Interviewer: The target is an OmpA-like domain-containing protein from Caulobacteraceae.

Target sequence: MSLRLFRANLADMKWPLAVLASSSIALSSPAMAHPFLDYFPYGKADLSPKGYETAREVAGYVQRYGPDSYRVVIAAHMDTAEGQAFSDELSARRAQSMATELVRLGLEPARIEIRPYGTRALAKPTDRDVREPLNRRVTVDVNL

Starting minibinder: MSEELRERYRRIEYMLDSAIQLLYLYLDDIEDEGDSEEDEKEAKAIMKEIERLEKLREEVTKRFERELRKAQQ

Modelled complex:
């Protein structure tokens, strides 16, 4: 991983808290919902090693708690910089990357729904043409 | 009982891994777009946070291993 030095605004420490706040949504443990999240590098739709870990966590959850009754909804999103540079098809490819891996792990395609949102459902509101890793994401909602 | 403990710690580890992933993605974006002194300061701040989270991640795994050993004995 490249660790080249960048511009920094140290007075604004909000992004570490935003990262934790996004993660704490997944920490909320109602007995019914168990959302999973994964993120993408700018312009990419391939799963990273962490994305494969997410798929394994989803498949394990399904197998443990409802292998015969589950439904999965994969929502996929882009940031506004990607919205300027690429077609909305990028969000469809992100969802498909996750769906493909879940099927490889044993989930049935008929139980997986893909919802590509492009830039229409930002996790973090931004102006146009802004790179934001929090928005370059898929969510996987498992309903048992 | 030890399976419930495994699930609890696995979730915590997964969430920390997600936070660390996000910080690296912020670095990637800065590397792709940034070239100023301010970008260098932000990258250093992010790297410091990654170091803190990776250390916490290691501590969580070590605590998890200790708790599993206790539950098995």
């Amino acid at each position: 991983m490249s660790l080249r030095l960048f511009r920094a605004n140290l007075a604004d420490m909000k992004w570490p808290l935003a990262v934790l706040a996004s993660s704490s949504i997944a920490l909320s443990s109602p007995a019914m919902a168990h959302p999973f999240l994964d993120y993408f590098p700018y312009g990419k739709a391939d799963l990273s090693p962490k994305g494969y870990e997410t798929a394994r966590e989803v498949a394990g959850y399904v197998q443990r708690y409802g292998p015969d009754s589950y439904r999965v909804v994969i929502a996929a999103h882009m940031d506004t910089a990607e919205g300027q540079a690429f077609s909305d098809e990028l969000s469809a490819r992100r969802a498909q990357s996750m769906a493909t891996e879940l099927v490889r792990l044993g989930l049935e395609p008929a139980r997986i729904e893909i919802r590509p949102y492009g830039t229409r459902a930002l996790a973090k509101p931004t102006d146009r043409d802004v790179r934001e890793p929090l928005n370059r994401r898929v969510t996987v909602d498992v309903n048992l | 009982m030890s399976e419930e403990l495994r699930e609890r710690y696995r979730r915590i580890e997964y969430m920390l891994d997600s936070a660390i992933q996000l910080l690296y993605l912020y670095l990637d974006d800065i590397e792709d777009e940034g070239d100023s002194e301010e970008d260098e300061k932000e990258a250093k701040a992010i790297m410091k946070e990654i170091e803190r989270l990776e250390k916490l991640r290691e501590e969580v795994t070590k605590r998890f291993e200790r708790e599993l050993r206790k539950a098995q004995q």

Designer: All structures and binding outcomes here are computed rather than measured.

Interviewer: Q21, on the binder's first helix, hydrogen-bonds to target D38 and the Y39 backbone, and rests against Y39 and K50. Is Q21→F likely to make the binder stickier?

Designer: No, likely unchanged. The ring lies against target Y39, S48 and K50 but cannot make those hydrogen bonds, so added packing may offset their loss. The starting design remains the parent.

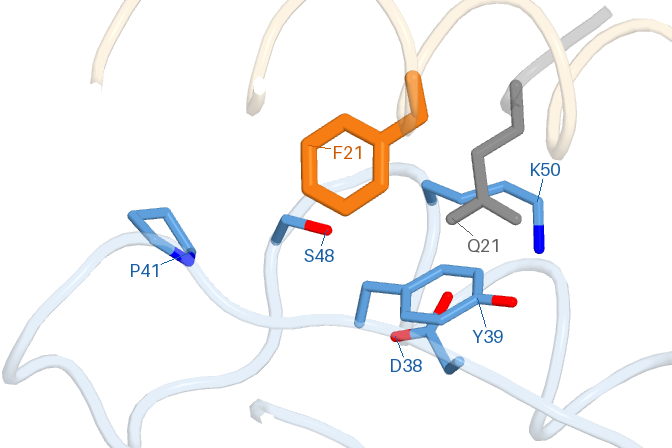
Q21→F near target D38, Y39, S48 and K50, with the old side chain gray, the new one orange and target residues blue. The close-ups each come from a single predicted structure, whose polar contacts are dashed; only those that persist from model to model count as bonds in the text.

Interviewer: Binder L25 nestles among target Y39, F40, P41 and P133, and binder I46 touches target W15. Binder D35 and K41 have no regular partners. L25→K, D35→Q, K41→M and I46→V: good idea or bad?

Designer: Bad idea; predicted binding drops sharply, and no reliable complex emerges. I suspect the charged lysine suits that hydrophobic patch poorly, but four substitutions share the result.

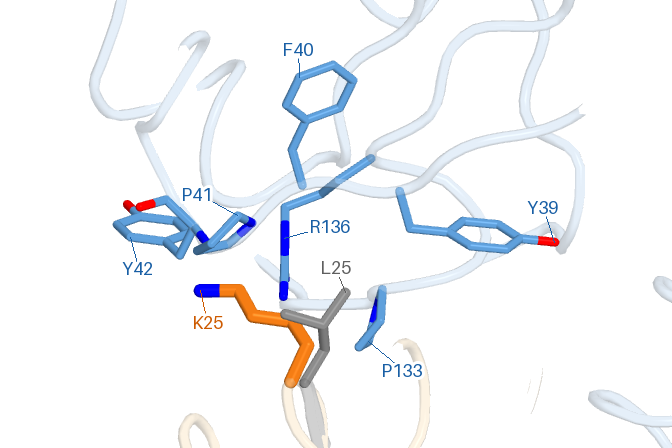
L25→K, overlaid on the parent's pose, near target Y39, F40, P41 and P133.

Interviewer: Binder L22 sits against target Y39, P133 and L134. Is binding impaired by L22→V?

Designer: Not at all; it's predicted to be enhanced. Valine keeps target Y39 and L134 and adds W15 and V19. The binder resettles, its Y14 gaining target H34 and P35. A shorter hydrophobic side chain may let the helix seat better. This becomes the parent.

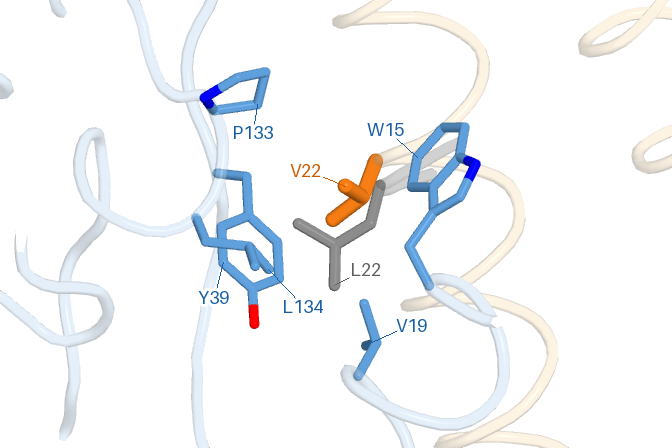
L22→V among target W15, V19, Y39, P133 and L134.

Interviewer: Binder E33 forms salt bridges with target R7 and R131. Would E33→D make it stickier?

Designer: Probably no change. The shorter aspartate keeps only the R131 bridge, and the binder's second helix loses contacts with target R7 and L10. Those appear dispensable. The parent stays.

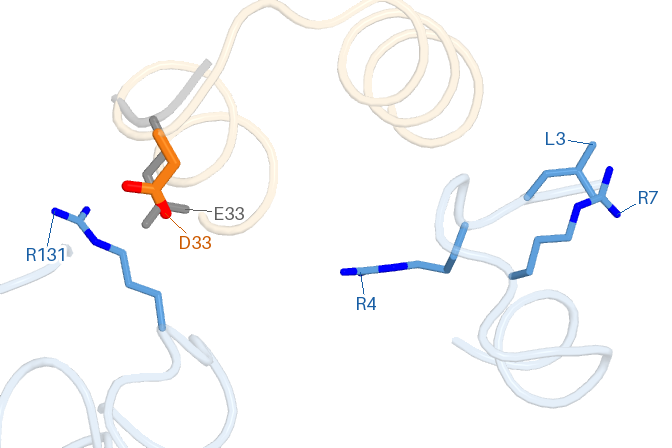
E33→D near target R7 and R131.

Interviewer: Binder R11 touches target H34. Binder Y14 contacts target H34 and P35, with hydrogen bonds to K50, T54 and the P35 and L37 backbone. Binder S18 hydrogen-bonds to target K50, and binder Y26 meets target W15, E132 and P133. Are R11→Y, Y14→Q, S18→N and Y26→R a good idea?

Designer: Good idea; predicted affinity rises. Y11 covers target M32 and H34. Q14 hydrogen-bonds to target H34 and E57 and touches F36. N18 keeps the bond to target K50 and adds Y39. R26 forms a salt bridge with target E132, despite nearby K124. Better polar pairing may explain the gain, though no substitution can be credited alone. All four carry into the new parent.

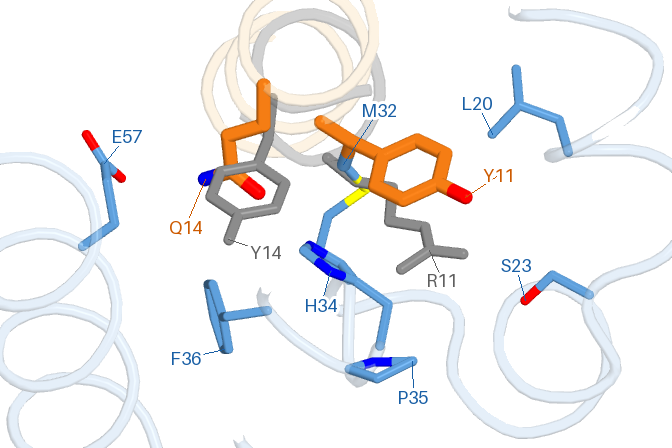
Y14→Q and R11→Y near target M32, H34, F36 and E57.

Interviewer: Binder R10 lies against the like-charged target R64, and Y11 against target M32 and H34. Binder M47 and E49, on the second helix, have no lasting contacts. Do R10→E, Y11→M, M47→E and E49→K impair binding?

Designer: No, it's preserved in the prediction. E10 pairs with target R64, M11 retains only target H34, and the other two stay uninvolved. The effects could be small or could cancel. None carries forward.

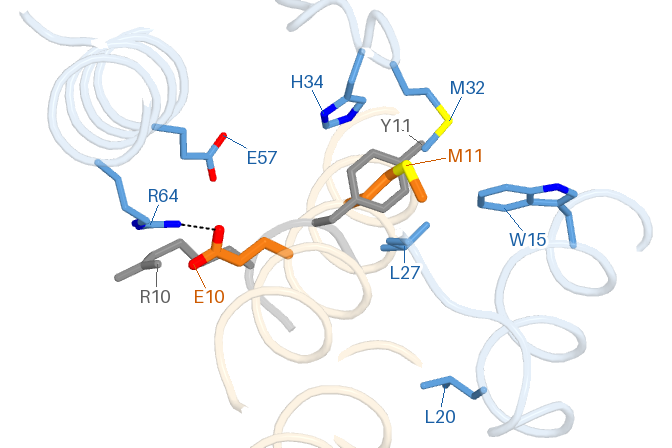
Y11→M and R10→E near target M32, H34 and R64.

Interviewer: Binder N18 touches target Y39 and hydrogen-bonds to K50, while binder E33 pairs with target R131. Binder D39 and L56 have no steady partners. Is it likely stickier with N18→I, E33→D, D39→P and L56→A?

Designer: No, likely less sticky, so the parent stays. I18 meets target L37 and Y39 but loses the K50 bond, and D33 touches target R131 without a salt bridge. E33→D alone was neutral on an earlier parent, so I suspect the lost hydrogen bond, or proline disturbing the second helix.

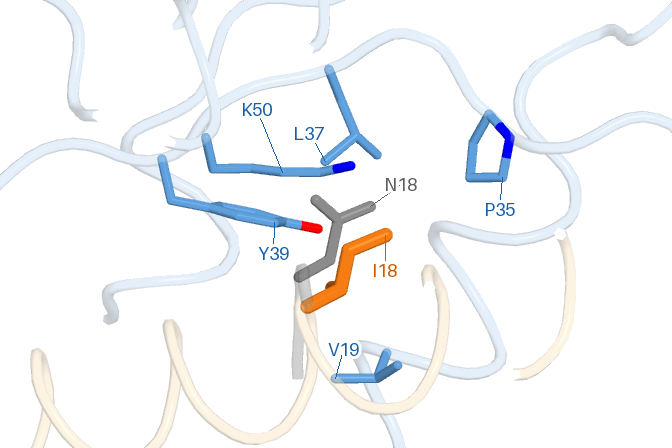
N18→I near target L37, Y39 and K50.

Interviewer: Binder R8 only grazes target M32. R8→S: good or bad for binding?

Designer: Neither, really. Modelled binding holds steady. Serine makes no lasting contact, and as the binder adjusts, its E3 and E7 reach target Y65 and Y61. Position 8 seems peripheral. The parent is unchanged.

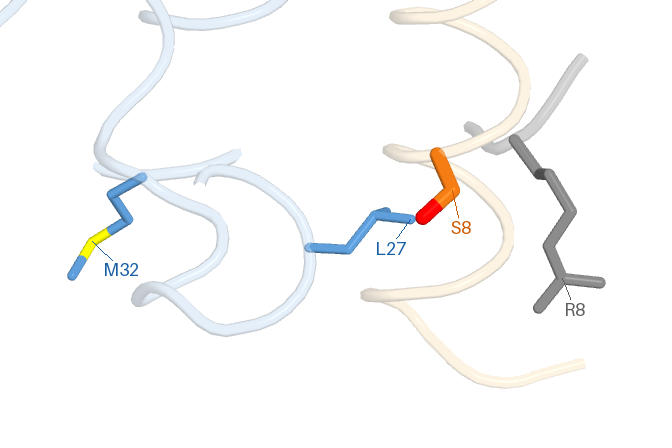
R8→S near target L27 and M32.

Interviewer: Besides R8 and L25 in its hydrophobic patch, take binder D29, which forms salt bridges with target R131 and R136, and binder D32, which pairs with R131. Is binding impaired by R8→K, L25→N, D29→Q and D32→Y?

Designer: Yes, severely impaired in the prediction, with no dependable bound arrangement. The variant makes position 25 polar and removes two acids facing target arginines. Either could be costly, and I can't separate them. It is discarded.

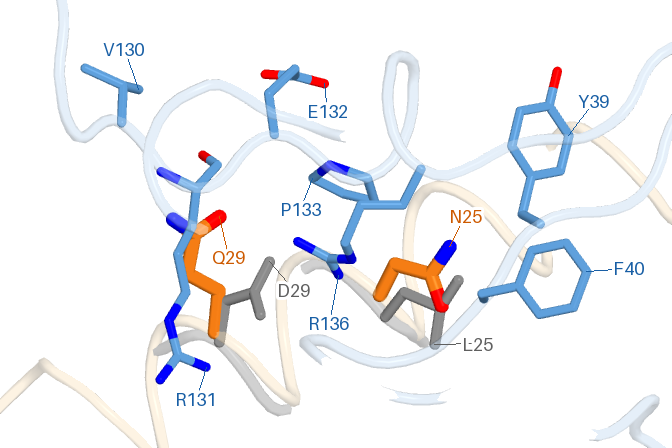
L25→N and D29→Q, overlaid on the parent's pose, near target Y39, F40, R131 and R136.

Interviewer: Binder L16, on the first helix, has no consistent target contact. Does L16→F promise a stickier binder?

Designer: No, likely about the same. The ring reaches target M13, but that extra contact apparently adds little. The parent keeps leucine.

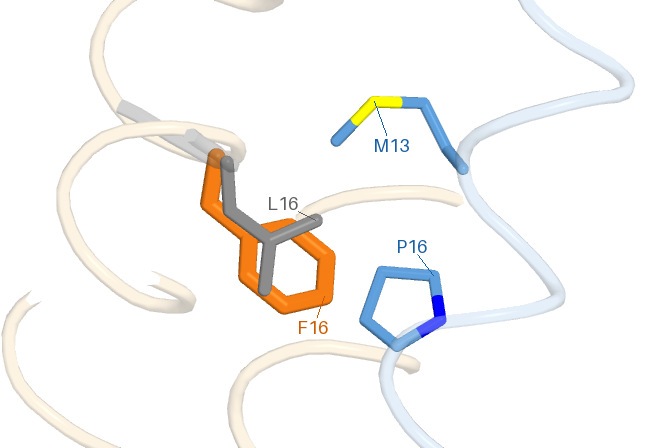
L16→F near target M13 and P16.

Interviewer: Binder V22 fits against target Y39, P133 and L134, binder D17 brushes target K50, and binder R10 adjoins target R64. Binder E49 has no partner. Good or bad idea: R10→Q, D17→E, V22→F and E49→T?

Designer: Bad idea; computed binding falls steeply, and the parent stands. Q10 loses contact, and E17 approaches the like-charged target E53 and E57. F22 keeps valine's neighbors, but the binder moves and its Q21 loses a hydrogen bond to target K50. Charge repulsion is plausible. So is excess bulk at 22, which would fit valine's advantage over leucine.

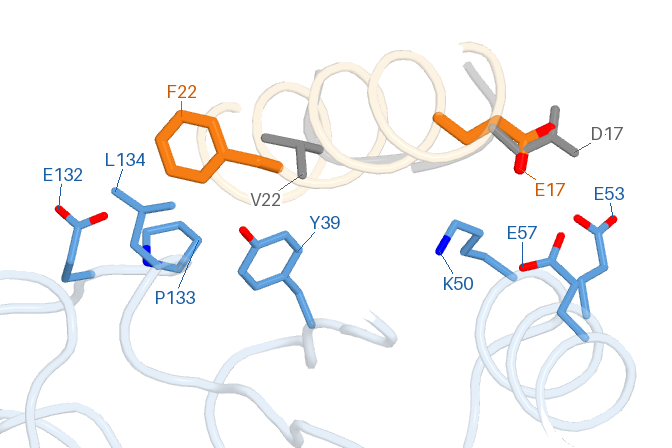
V22→F and D17→E near target Y39, E53, E57, P133 and L134.

Interviewer: Binder R10 still sits beside target R64. Does R10→E alone impair binding?

Designer: No, it's predicted to be preserved. A salt bridge with target R64 replaces the like-charge pairing, yet brings no clear gain. Perhaps water screens the charges at this end of the helix. The parent keeps arginine.

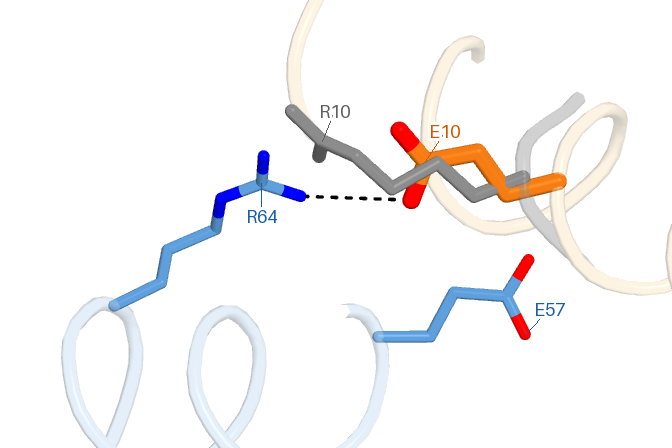
R10→E near target E57 and R64.

Interviewer: Binder Y11 covers target M32 and H34, N18 meets target Y39 and K50, and R26 pairs with target E132 beside P133. Binder E38 has no steady contact. Are Y11→L, N18→G, R26→E and E38→D likely to make it stickier?

Designer: No, likely far less sticky. L11 moves to target L27, G18 hardly reaches target Y39 and loses K50, and E26 faces the like-charged target E132. Repulsion, a lost hydrogen bond and glycine's tendency to loosen helices could all contribute. The parent stays.

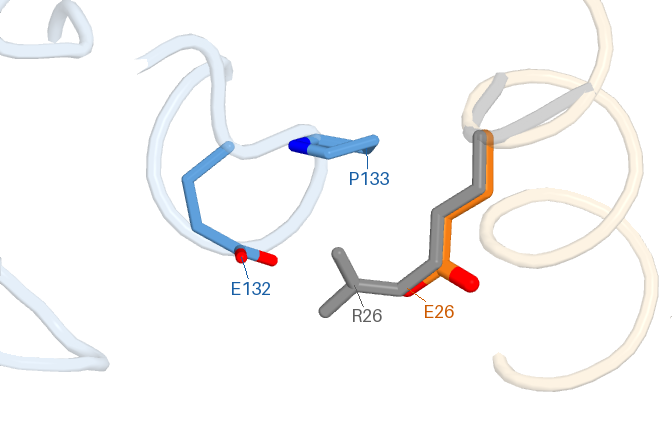
R26→E near target E132 and P133, with the parent overlaid on the variant's pose.

Interviewer: Binder R52, on the second helix, has no regular target contact. Is R52→A a good idea?

Designer: Neither good nor bad; expected binding holds. Alanine has no partner either. Contacts rearrange near the start of the first helix, with no evident net effect. It isn't carried forward.

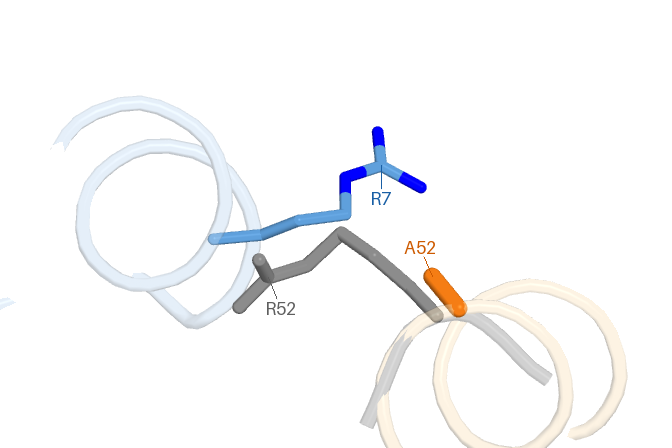
R52→A near target R7, with the parent overlaid on the variant's pose.

Interviewer: Binder E33 both leans on target R131 and pairs with its charge. Is binding impaired by E33→I?

Designer: No, the prediction has it preserved. Isoleucine still touches target R131 without the salt bridge, perhaps because binder D29 and D32 already satisfy that charge. The parent remains.

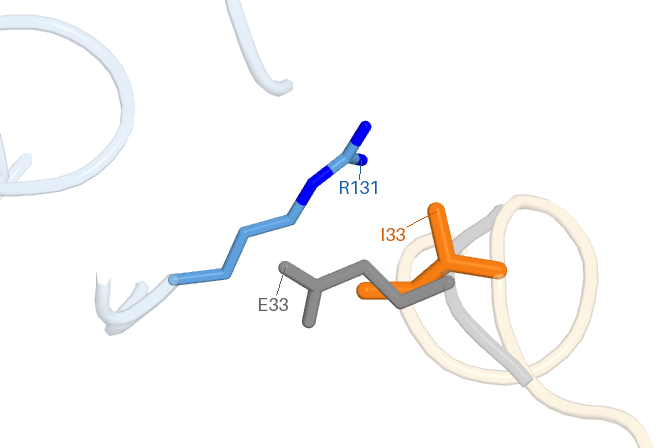
E33→I beside target R131.

Interviewer: Binder Q14 hydrogen-bonds to target H34 and E57 and touches F36. Binder R8 skims target M32, L25 fills the patch around target Y39, and E33 pairs with target R131. Would R8→A, Q14→E, L25→G and E33→R make it stickier?

Designer: No, likely much less sticky. A8 touches target F6, E14 keeps only target H34, and R33 loses target R131. G25 leaves the hydrophobic patch nearly empty, just brushing target P133 and R136. That looks costly, although the new charges at 14 and 33 may also hurt. The parent is retained.

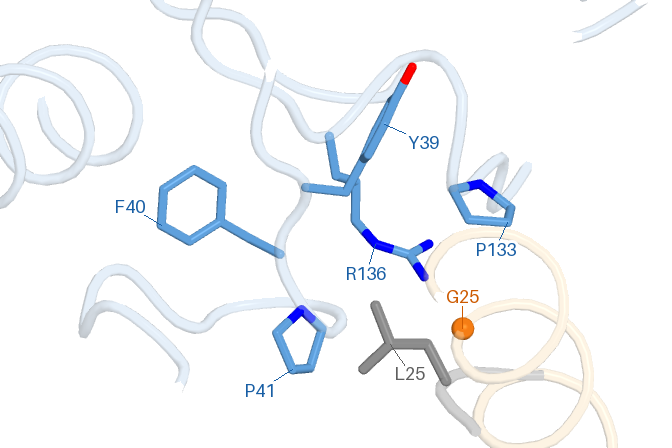
L25→G near target Y39, F40, P41, P133 and R136.

Interviewer: Which design comes out best overall?

Designer: The one carrying L22→V, R11→Y, Y14→Q, S18→N and Y26→R. It is predicted to bind far better than the start, with a confidently modelled interface.

Final sequence: MSEELRERYRYIEQMLDNAIQVLYLRLDDIEDEGDSEEDEKEAKAIMKEIERLEKLREEVTKRFERELRKAQQ

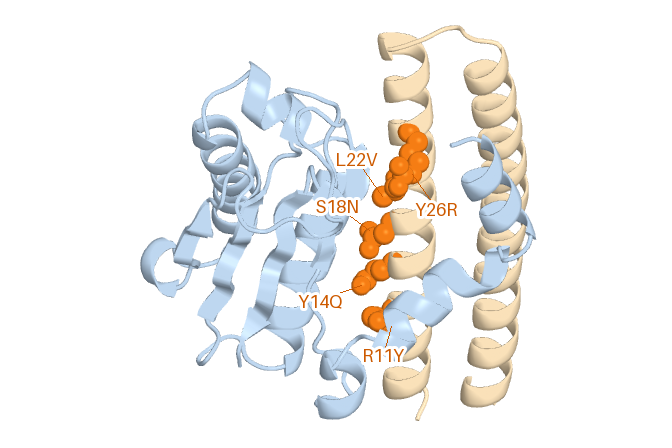
The final complex, with the target pale blue, the binder pale orange and side chains that differ from the start as orange spheres.

Interviewer: What does this target want from a binder?

Designer: The predictions favor one long helix with a hydrophobic center and polar partners on either side. Binder position 22 does best with a compact valine against target Y39, P133 and L134. Position 25 appears to need a hydrophobic side chain like leucine for target Y39, F40, P41 and P133. Every variant replacing it fares far worse, though always alongside other substitutions.

Around that center, the favored design has Y11 over target M32 and H34, Q14 bonding to target H34 and E57, and N18 bonding to target K50. Binder Q21 links target D38, Y39 and K50, although phenylalanine does about as well. Binder R26 complements target E132, while the acids at 29 and 32 meet target R131, with D29 also reaching R136.

Single substitutions at binder positions 8, 10, 16, 33 and 52 make little predicted difference. The combined variants suggest avoiding a polar residue or glycine at 25, bulk at 22, loss of hydrogen bonding at 18, removal of the acids at 29 and 32, and new acids reaching toward target E53, E57 or E132.